Redesigning a minibinder for a DUF4440 protein

The surface this binder covered, on a DUF4440 domain-containing protein from Bacteroidota, was a patchwork of strands, loops and a stretch of helix, with aromatic and aliphatic side chains set among polar and charged ones. The binder had 73 residues and three helices.

Target sequence: MIRHLFLLFLTVFAVAQVSAQDKTGELSKIIKQQETDWNRNDMQSFTEAFSEDGILINFLGSVWEGKKMIREQFSYINDCCIKPTSVKFEVISIKSVNDKTAIVYVNETLTAKEDYQVPGATVKKGSVDKKIVSAVFQKEAESWKIVSMQVTQMNPMLNK

Starting binder sequence: SAEEIIEYLVRKAMKFGFLKGLDDEDVEAVIEELKEMVKEDPSGQESFRMLKKLANDPEALKEFVKKAKEKRQ

The predicted pose of the binder on its target:
């Protein structure tokens, strides 16, 4: 009797550990895929990670509501401005809220690959822009989607 | 200073396409007008609030640029 209760406890614990590792791996893979999509200038694929009604708050405090709007903004940004750059996403931590909800914290580092210009600004090769991202993921059927993303600009006077 | 910060934010907004449809002359006019607003309100709150508005309202941005350039002709 005690032996069967002990075995049941071990199997429940083992299933919980596998489930937690699967979630962390899935979320990290999505972040890595977004980095790849950004670096190949594929904003359609990059923004597919958002839910249809997902929200992004940018570093100026502007609220982009819905994947359609988010996609339009990233497509414009890519067309006008960020093609000469590369991004690195480094997961800081993943906080599991429950089986279907997690918060991922990411260091975003954008590096200029060459000298380039946009209206009102010149960017030198090697220049770095740093942001911290908080992204709320929710599991929708079989896939994790970003339902909320908030982007914080690292201190502008210290990002040099 | 709040003037340095507002200029930095405008140029960063241009680097990410958050102020749409501006040329170099337009950007400089926007920066100068926002700096004047900082001089009138040294906390910078009104100038930063305006920058957010301009990023979200293309028609307000066009009008702001027009008035800023007329003021300097």

All structures and outcomes here were computed predictions, and none was verified by experiment. Each mutant was built on the baseline, the best design up to that point, and compared with it. Changed residues always belong to the binder, and the partners they touched belong to the target.

1. The first mutant changed alanine 13 to leucine and aspartate 23 to isoleucine. Ala13 had grazed the target's Phe59 and Leu60, and Asp23 had grazed Pro119. Predicted binding was on par with the baseline, which stayed. Leu13 settled against Phe59 and Leu60, but the binder's Phe18 lost contact with Trp64 and Ile77, perhaps cancelling the gain.

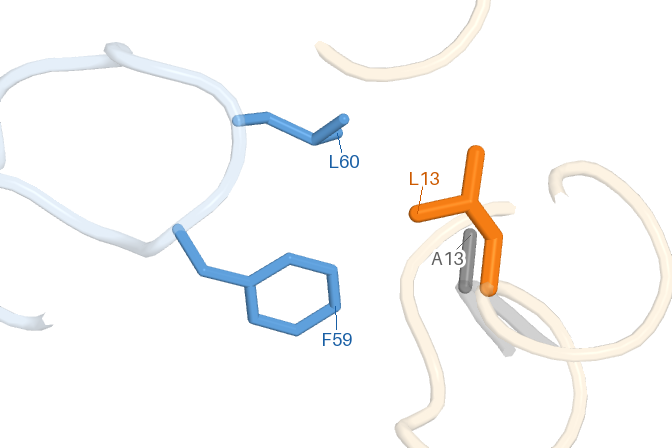
Alanine 13 to leucine, with the old side chain gray, the new one orange, and target Phe59 and Leu60 blue. These views use one predicted model apiece and draw its polar contacts as dashes; some don't hold up in repeat predictions, and the text doesn't count them.

2. Glycine 17 to phenylalanine came with lysine 20 to leucine. Gly17 had lain near Tyr76, Cys80 and Cys81, while Lys20 had hydrogen-bonded to Gln73 and leaned on Tyr76. The computed verdict was severe impairment. The mutant could not be placed reliably, so crowding at position 17 and a lost hydrogen bond were only possible causes.

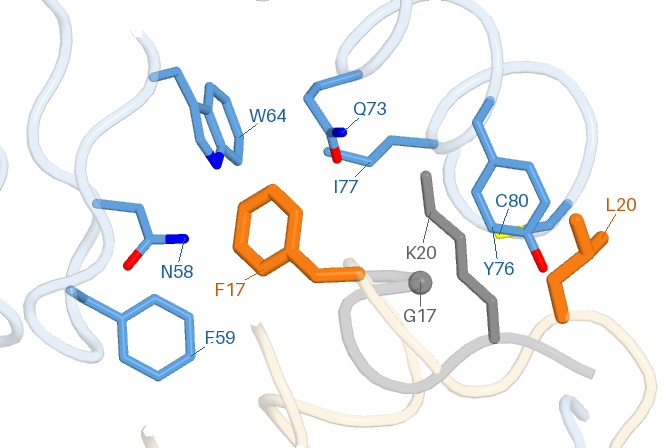
Glycine 17 to phenylalanine and lysine 20 to leucine, overlaid on the earlier pose near target Gln73, Tyr76 and Cys80.

3. This mutant combined alanine 13 to isoleucine, phenylalanine 16 to leucine and lysine 20 to leucine. Ala13 had brushed Phe59 and Leu60, Phe16 had nestled among Phe59, Ile82, Leu110 and Asp129, and Lys20 had held Gln73 and Tyr76. Binding was expected to be far poorer. No dependable arrangement emerged, and the blame could not be divided.

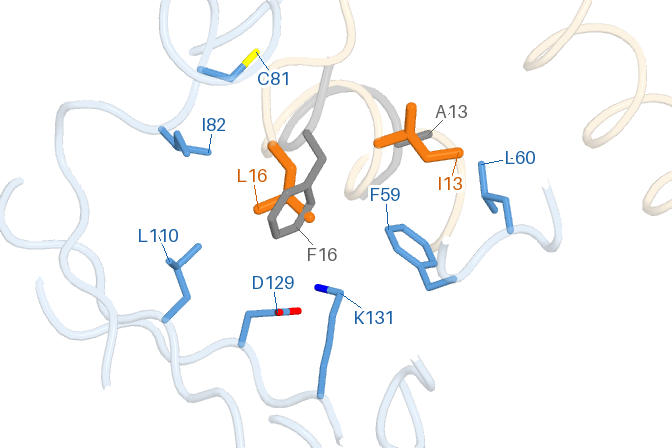
Phenylalanine 16 to leucine and alanine 13 to isoleucine, overlaid on the earlier pose near target Phe59, Leu60 and Ile82.

4. Glutamate 4 to glutamine accompanied asparagine 56 to histidine. Glu4 had just reached Met157, and Asn56 had hydrogen-bonded to Ser62. Modelled binding held, and the baseline was unchanged. His56 only grazed Ser62, suggesting that this hydrogen bond was dispensable.

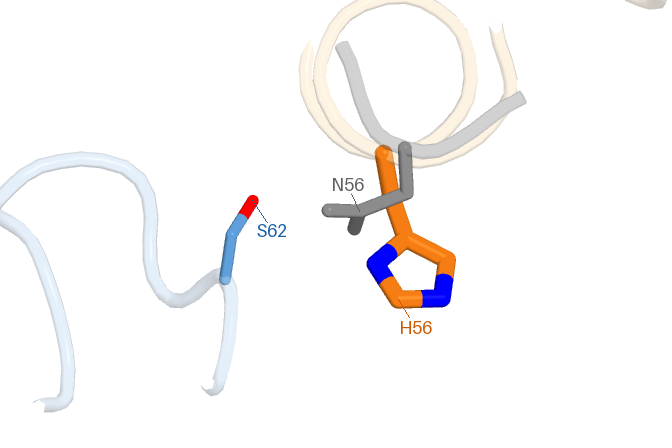
Asparagine 56 to histidine beside target Ser62.

5. Methionine 14 to isoleucine and valine 27 to leucine altered two residues resting on Pro119, with Val27 also covering Gly120. The result was predicted to be a much poorer binder. Ile14 kept Pro119, but Leu27 merely skimmed Gly120, and the binder's Arg11 lost its hydrogen bond to the Gly120 backbone. This target loop may have been sensitive to side-chain shape.

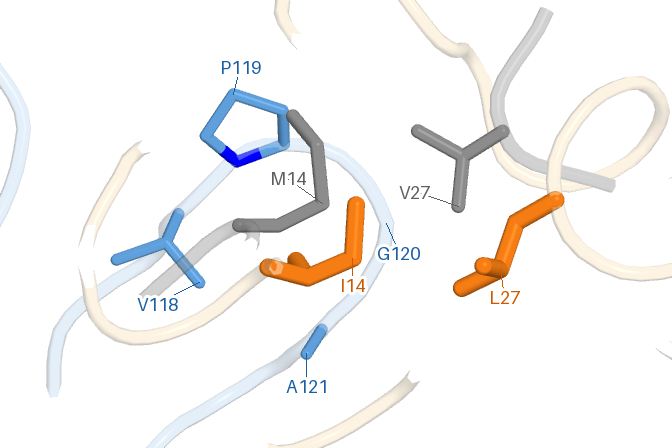
Methionine 14 to isoleucine and valine 27 to leucine around target Pro119 and Gly120.

6. Next came phenylalanine 16 to serine, aspartate 24 to serine and valine 38 to leucine. Phe16 had filled the patch around Phe59, Asp24 had bonded to the Gly120 backbone, and Val38 had no lasting partner. The predicted verdict was impairment. Ser24 preserved the hydrogen bond and Leu38 stayed off the target, but Ser16 made only glancing contacts, so lost hydrophobic packing was the likeliest cause.

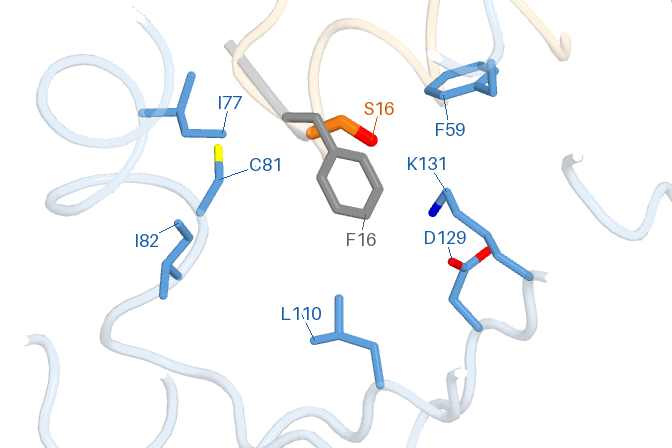
Phenylalanine 16 to serine among target Phe59, Ile82 and Leu110.

7. Lysine 12 to glutamate was paired with lysine 20 to arginine. Lys12 had touched Phe59 and Gln153 and formed a salt bridge with Asp129, while Lys20 had engaged Gln73 and Tyr76. Binding was expected to be better, and this mutant became the baseline. Arg20 kept both partners. Glu12 bridged to the target's Lys131, the binder's Lys15 paired with Asp129, and its Tyr8 hydrogen-bonded to Gln153. This network plausibly outweighed the repulsion between Glu12 and Asp129.

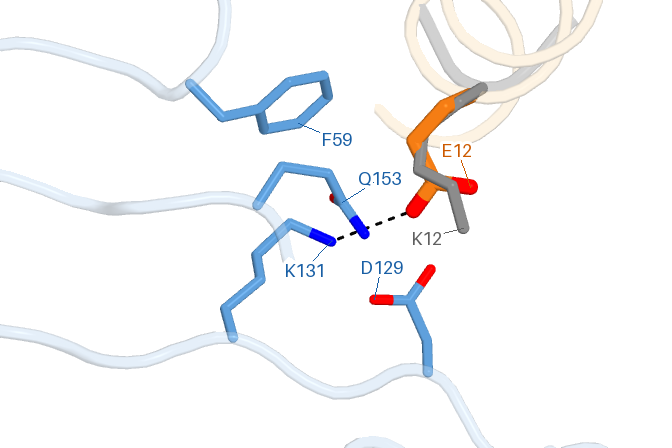
Lysine 12 to glutamate near target Phe59, Asp129, Lys131 and Gln153.

8. Phenylalanine 16 to isoleucine came with glycine 17 to phenylalanine. Phe16 had contacted Phe59, Ile82, Leu110 and Lys131, and Gly17 had skirted Tyr76, Cys80 and Cys81. Computed binding worsened sharply. There was no trustworthy placement to interpret, as with the earlier Phe17 mutant, hinting that a ring did not fit there.

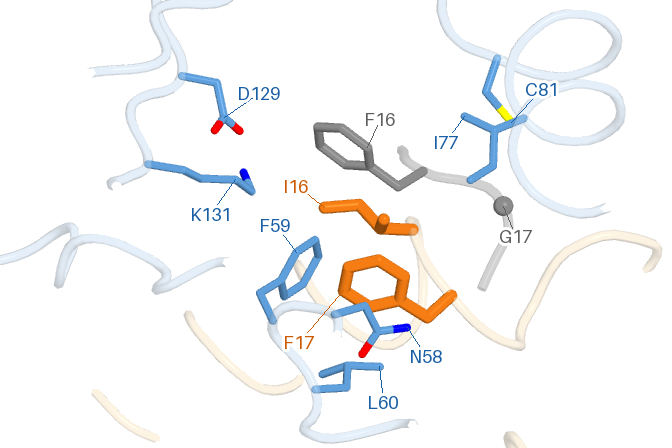
Phenylalanine 16 to isoleucine and glycine 17 to phenylalanine, overlaid on the earlier pose near target Phe59, Ile77 and Cys81.

9. Methionine 14 to alanine and phenylalanine 16 to serine shortened side chains that had met Pro119 and the Phe59 patch, respectively. The prediction was a much weaker binder than the baseline. Ala14 still reached Pro119, but Ser16 hardly met the target, and the salt bridges from the binder's Glu12 and Lys15 disappeared. Emptying the patch may have unsettled the neighboring charges.

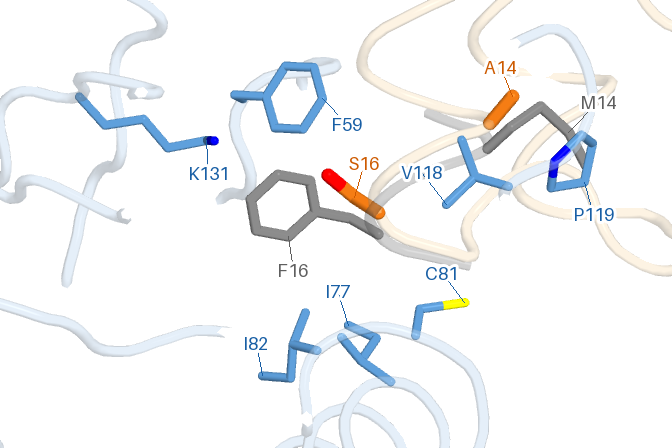
Phenylalanine 16 to serine and methionine 14 to alanine, with target Phe59, Ile82 and Pro119.

10. This mutant carried arginine 11 to isoleucine, phenylalanine 18 to tyrosine and lysine 52 to glutamine. Arg11 had bonded to the Gly120 backbone, Phe18 had lain against Asn58, Phe59, Leu60, Trp64 and Ile77, and Lys52 had touched Gly61. The computed verdict was improvement, and all three changes entered the baseline. Ile11 rested on Ala121, Tyr18 kept the same partners, and Gln52 brushed Leu60. The binder's Met14 gained Val118, and its Tyr8 switched from Gln153 to Asp129. Snugger nonpolar packing may have helped, though no change was tested alone.

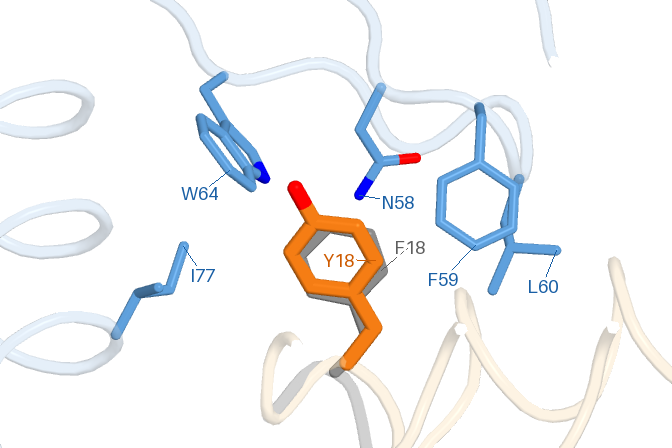
Phenylalanine 18 to tyrosine among target Asn58, Phe59, Leu60, Trp64 and Ile77.

11. Glutamate 12 to aspartate joined alanine 13 to threonine and aspartate 23 to glutamate. Glu12 had bridged to Lys131 and touched Phe59 and Asp129, Ala13 had grazed Phe59 and Leu60, and Asp23 had grazed Pro119. Binding was expected to be far poorer. Yet Asp12 retained the bridge, Thr13 met Leu60, and Glu23 gave up only a faint contact, leaving the size of the drop unexplained.

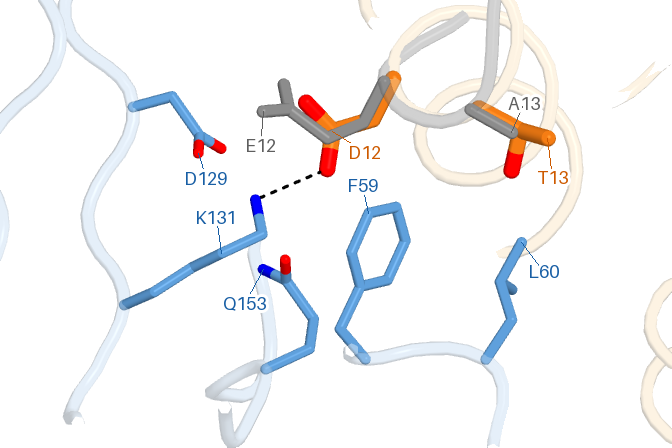
Glutamate 12 to aspartate and alanine 13 to threonine near target Phe59, Leu60 and Lys131.

12. Arginine 20 to valine was tried with valine 27 to isoleucine. Arg20 had held Gln73 and Tyr76, and Val27 had covered Pro119 and Gly120. Modelled binding worsened. Ile27 kept both contacts, whereas Val20 had no steady partner, probably because valine is short and its side chain cannot form hydrogen bonds.

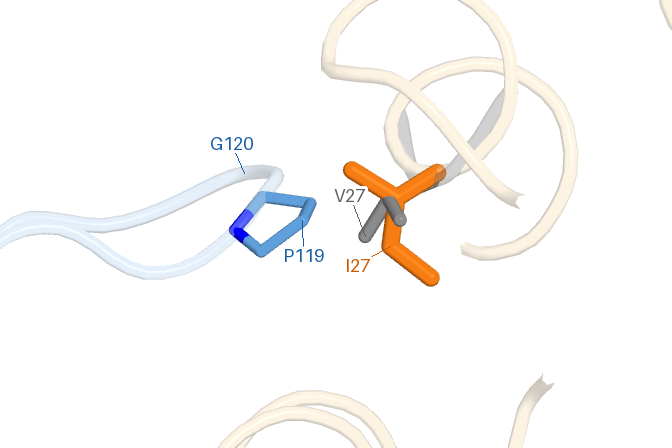
Valine 27 to isoleucine beside target Pro119 and Gly120.

13. Isoleucine 11 to tyrosine and glutamate 12 to phenylalanine replaced the residues that had rested on Ala121 and bridged to Lys131. This was predicted to be a far poorer binder. Its position on the target was uncertain, but added bulk and the removal of the bridging charge were reasonable suspects.

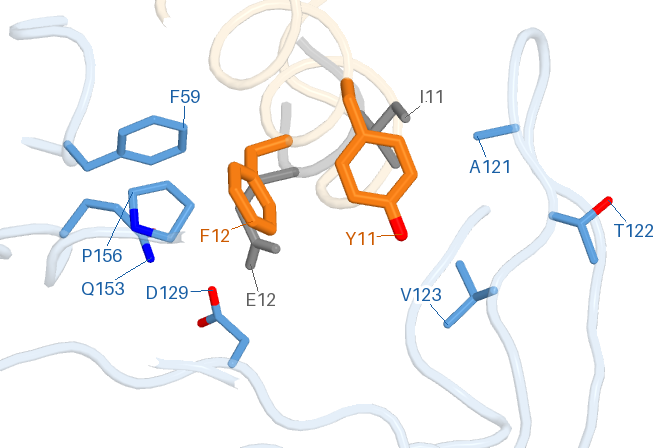
Glutamate 12 to phenylalanine and isoleucine 11 to tyrosine, overlaid on the earlier pose near target Phe59, Ala121 and Asp129.

14. Phenylalanine 16 to leucine came with glutamine 45 to phenylalanine. In this baseline Phe16 had touched Trp38, Ile82 and Leu110, while Gln45 had no lasting partner. The predicted verdict was improvement, and both changes were carried forward. Leu16 lay against Phe59, and Phe45 stayed off the target. Leucine may have fitted better, or Phe45 may have helped the binder's own fold. The third mutant's failure therefore probably reflected its other changes or its different background.

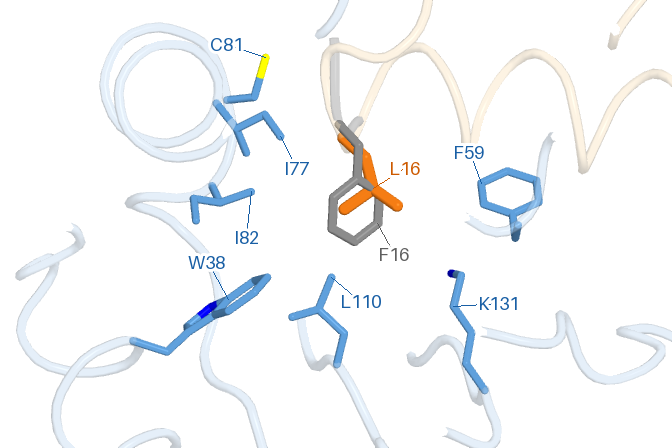
Phenylalanine 16 to leucine among target Trp38, Phe59, Ile82 and Leu110.

15. Tyrosine 8 to glutamine accompanied valine 27 to isoleucine. Tyr8 had hydrogen-bonded to Asp129 and leaned on Pro156, and Val27 had covered Pro119 and Gly120. Binding was expected to be poorer. Gln8 kept only Pro156, Ile27 kept only Pro119, and the binder's Glu12 lost its bridge to Lys131. Tyrosine may have steadied that polar network, although Ile27 could have shared the blame.

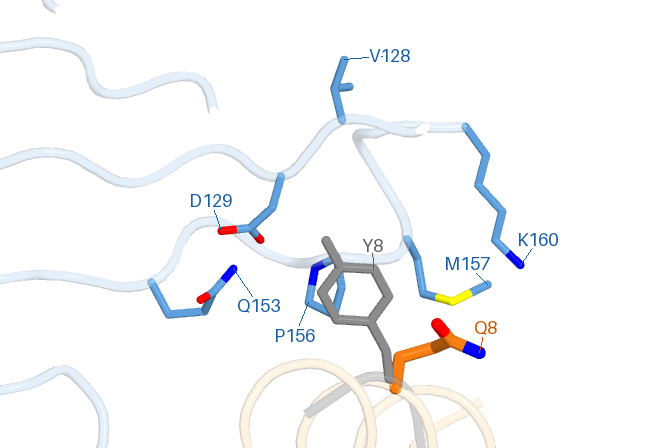
Tyrosine 8 to glutamine near target Asp129, Gln153 and Pro156.

16. Methionine 14 to tyrosine was combined with leucine 16 to glutamine. Met14 had sat on Val118 and Pro119, and Leu16 on Phe59. Computed binding worsened greatly. Those contacts survived and Tyr14 added Cys81, but the binder's Tyr18 lost Phe59 and its Lys15 lost Val123. A polar amide in a greasy patch, or displacement by the larger ring, could have been responsible.

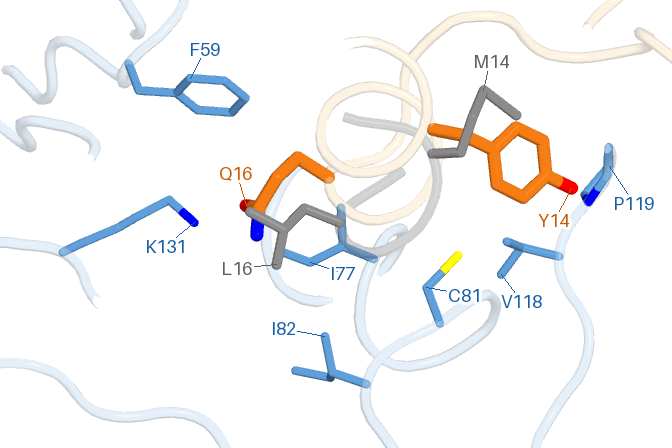
Leucine 16 to glutamine and methionine 14 to tyrosine, with target Phe59, Cys81, Val118 and Pro119.

17. Leucine 9 to methionine and leucine 16 to serine changed residues that had touched Gln153 and Phe59, respectively. The prediction was a much weaker binder than the baseline. Met9 kept Gln153 and gained Phe59, but Ser16 scarcely reached its neighbors. Serine again seemed too small and polar for this site.

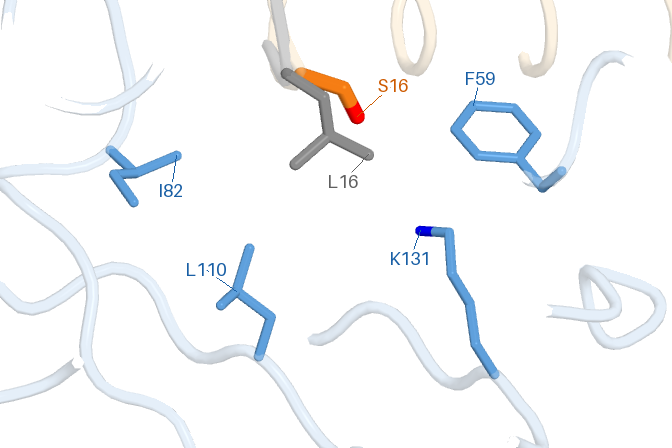
Leucine 16 to serine near target Phe59, Ile82 and Leu110.

18. This mutant combined leucine 9 to valine, aspartate 24 to phenylalanine and alanine 55 to glutamate. Leu9 had touched Gln153, Asp24 had bonded to the Gly120 backbone, and Ala55 had rested on Leu60. The modelled verdict was severe impairment. Glu55 gained hydrogen bonds to Asn58 and Ser62, but Val9 lost Gln153 and Phe24 lay on Gly120 without bonding to it. The losses apparently outweighed the gains.

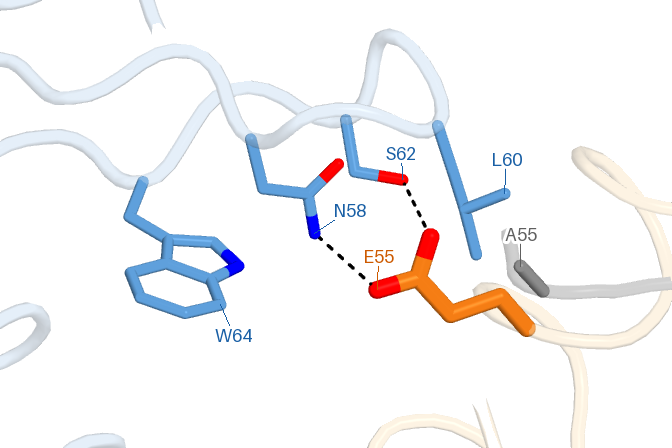
Alanine 55 to glutamate beside target Asn58, Leu60, Ser62 and Trp64.

The best design overall was mutant 14, predicted to bind far better than the start. It carried arginine 11 to isoleucine, lysine 12 to glutamate, phenylalanine 16 to leucine, phenylalanine 18 to tyrosine, lysine 20 to arginine, glutamine 45 to phenylalanine and lysine 52 to glutamine.

Final binder sequence: SAEEIIEYLVIEAMKLGYLRGLDDEDVEAVIEELKEMVKEDPSGFESFRMLQKLANDPEALKEFVKKAKEKRQ

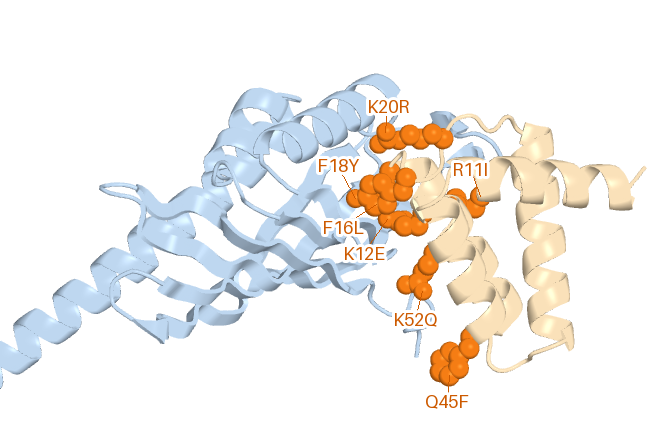
The final complex, with the target pale blue, the binder pale orange and side chains that differ from the start as orange spheres.

The predictions favored a hydrophobic center around the target's Phe59, supplied by leucine or phenylalanine at binder position 16 and an aromatic ring at 18. Nearby, the binder's Leu51, Gln52 and Ala55 covered Leu60. The target's stretch from Val118 to Ala121 was best matched by the binder's nonpolar Ile11, Met14 and Val27, with a hydrogen-bonding side chain at 24.

Around that center, the predictions favored well-placed polar partners: glutamate at 12 for the target's Lys131, tyrosine at 8 for Asp129, and a long hydrogen-bond donor, arginine or lysine, at 20 for Gln73 and Tyr76. They disfavored mutants with a polar residue at 16, phenylalanine at 17, an aliphatic residue at 20, aromatic rings at both 11 and 12, or a larger replacement for valine at 27. Because every mutant carried several changes, each preference remained an inference from combinations.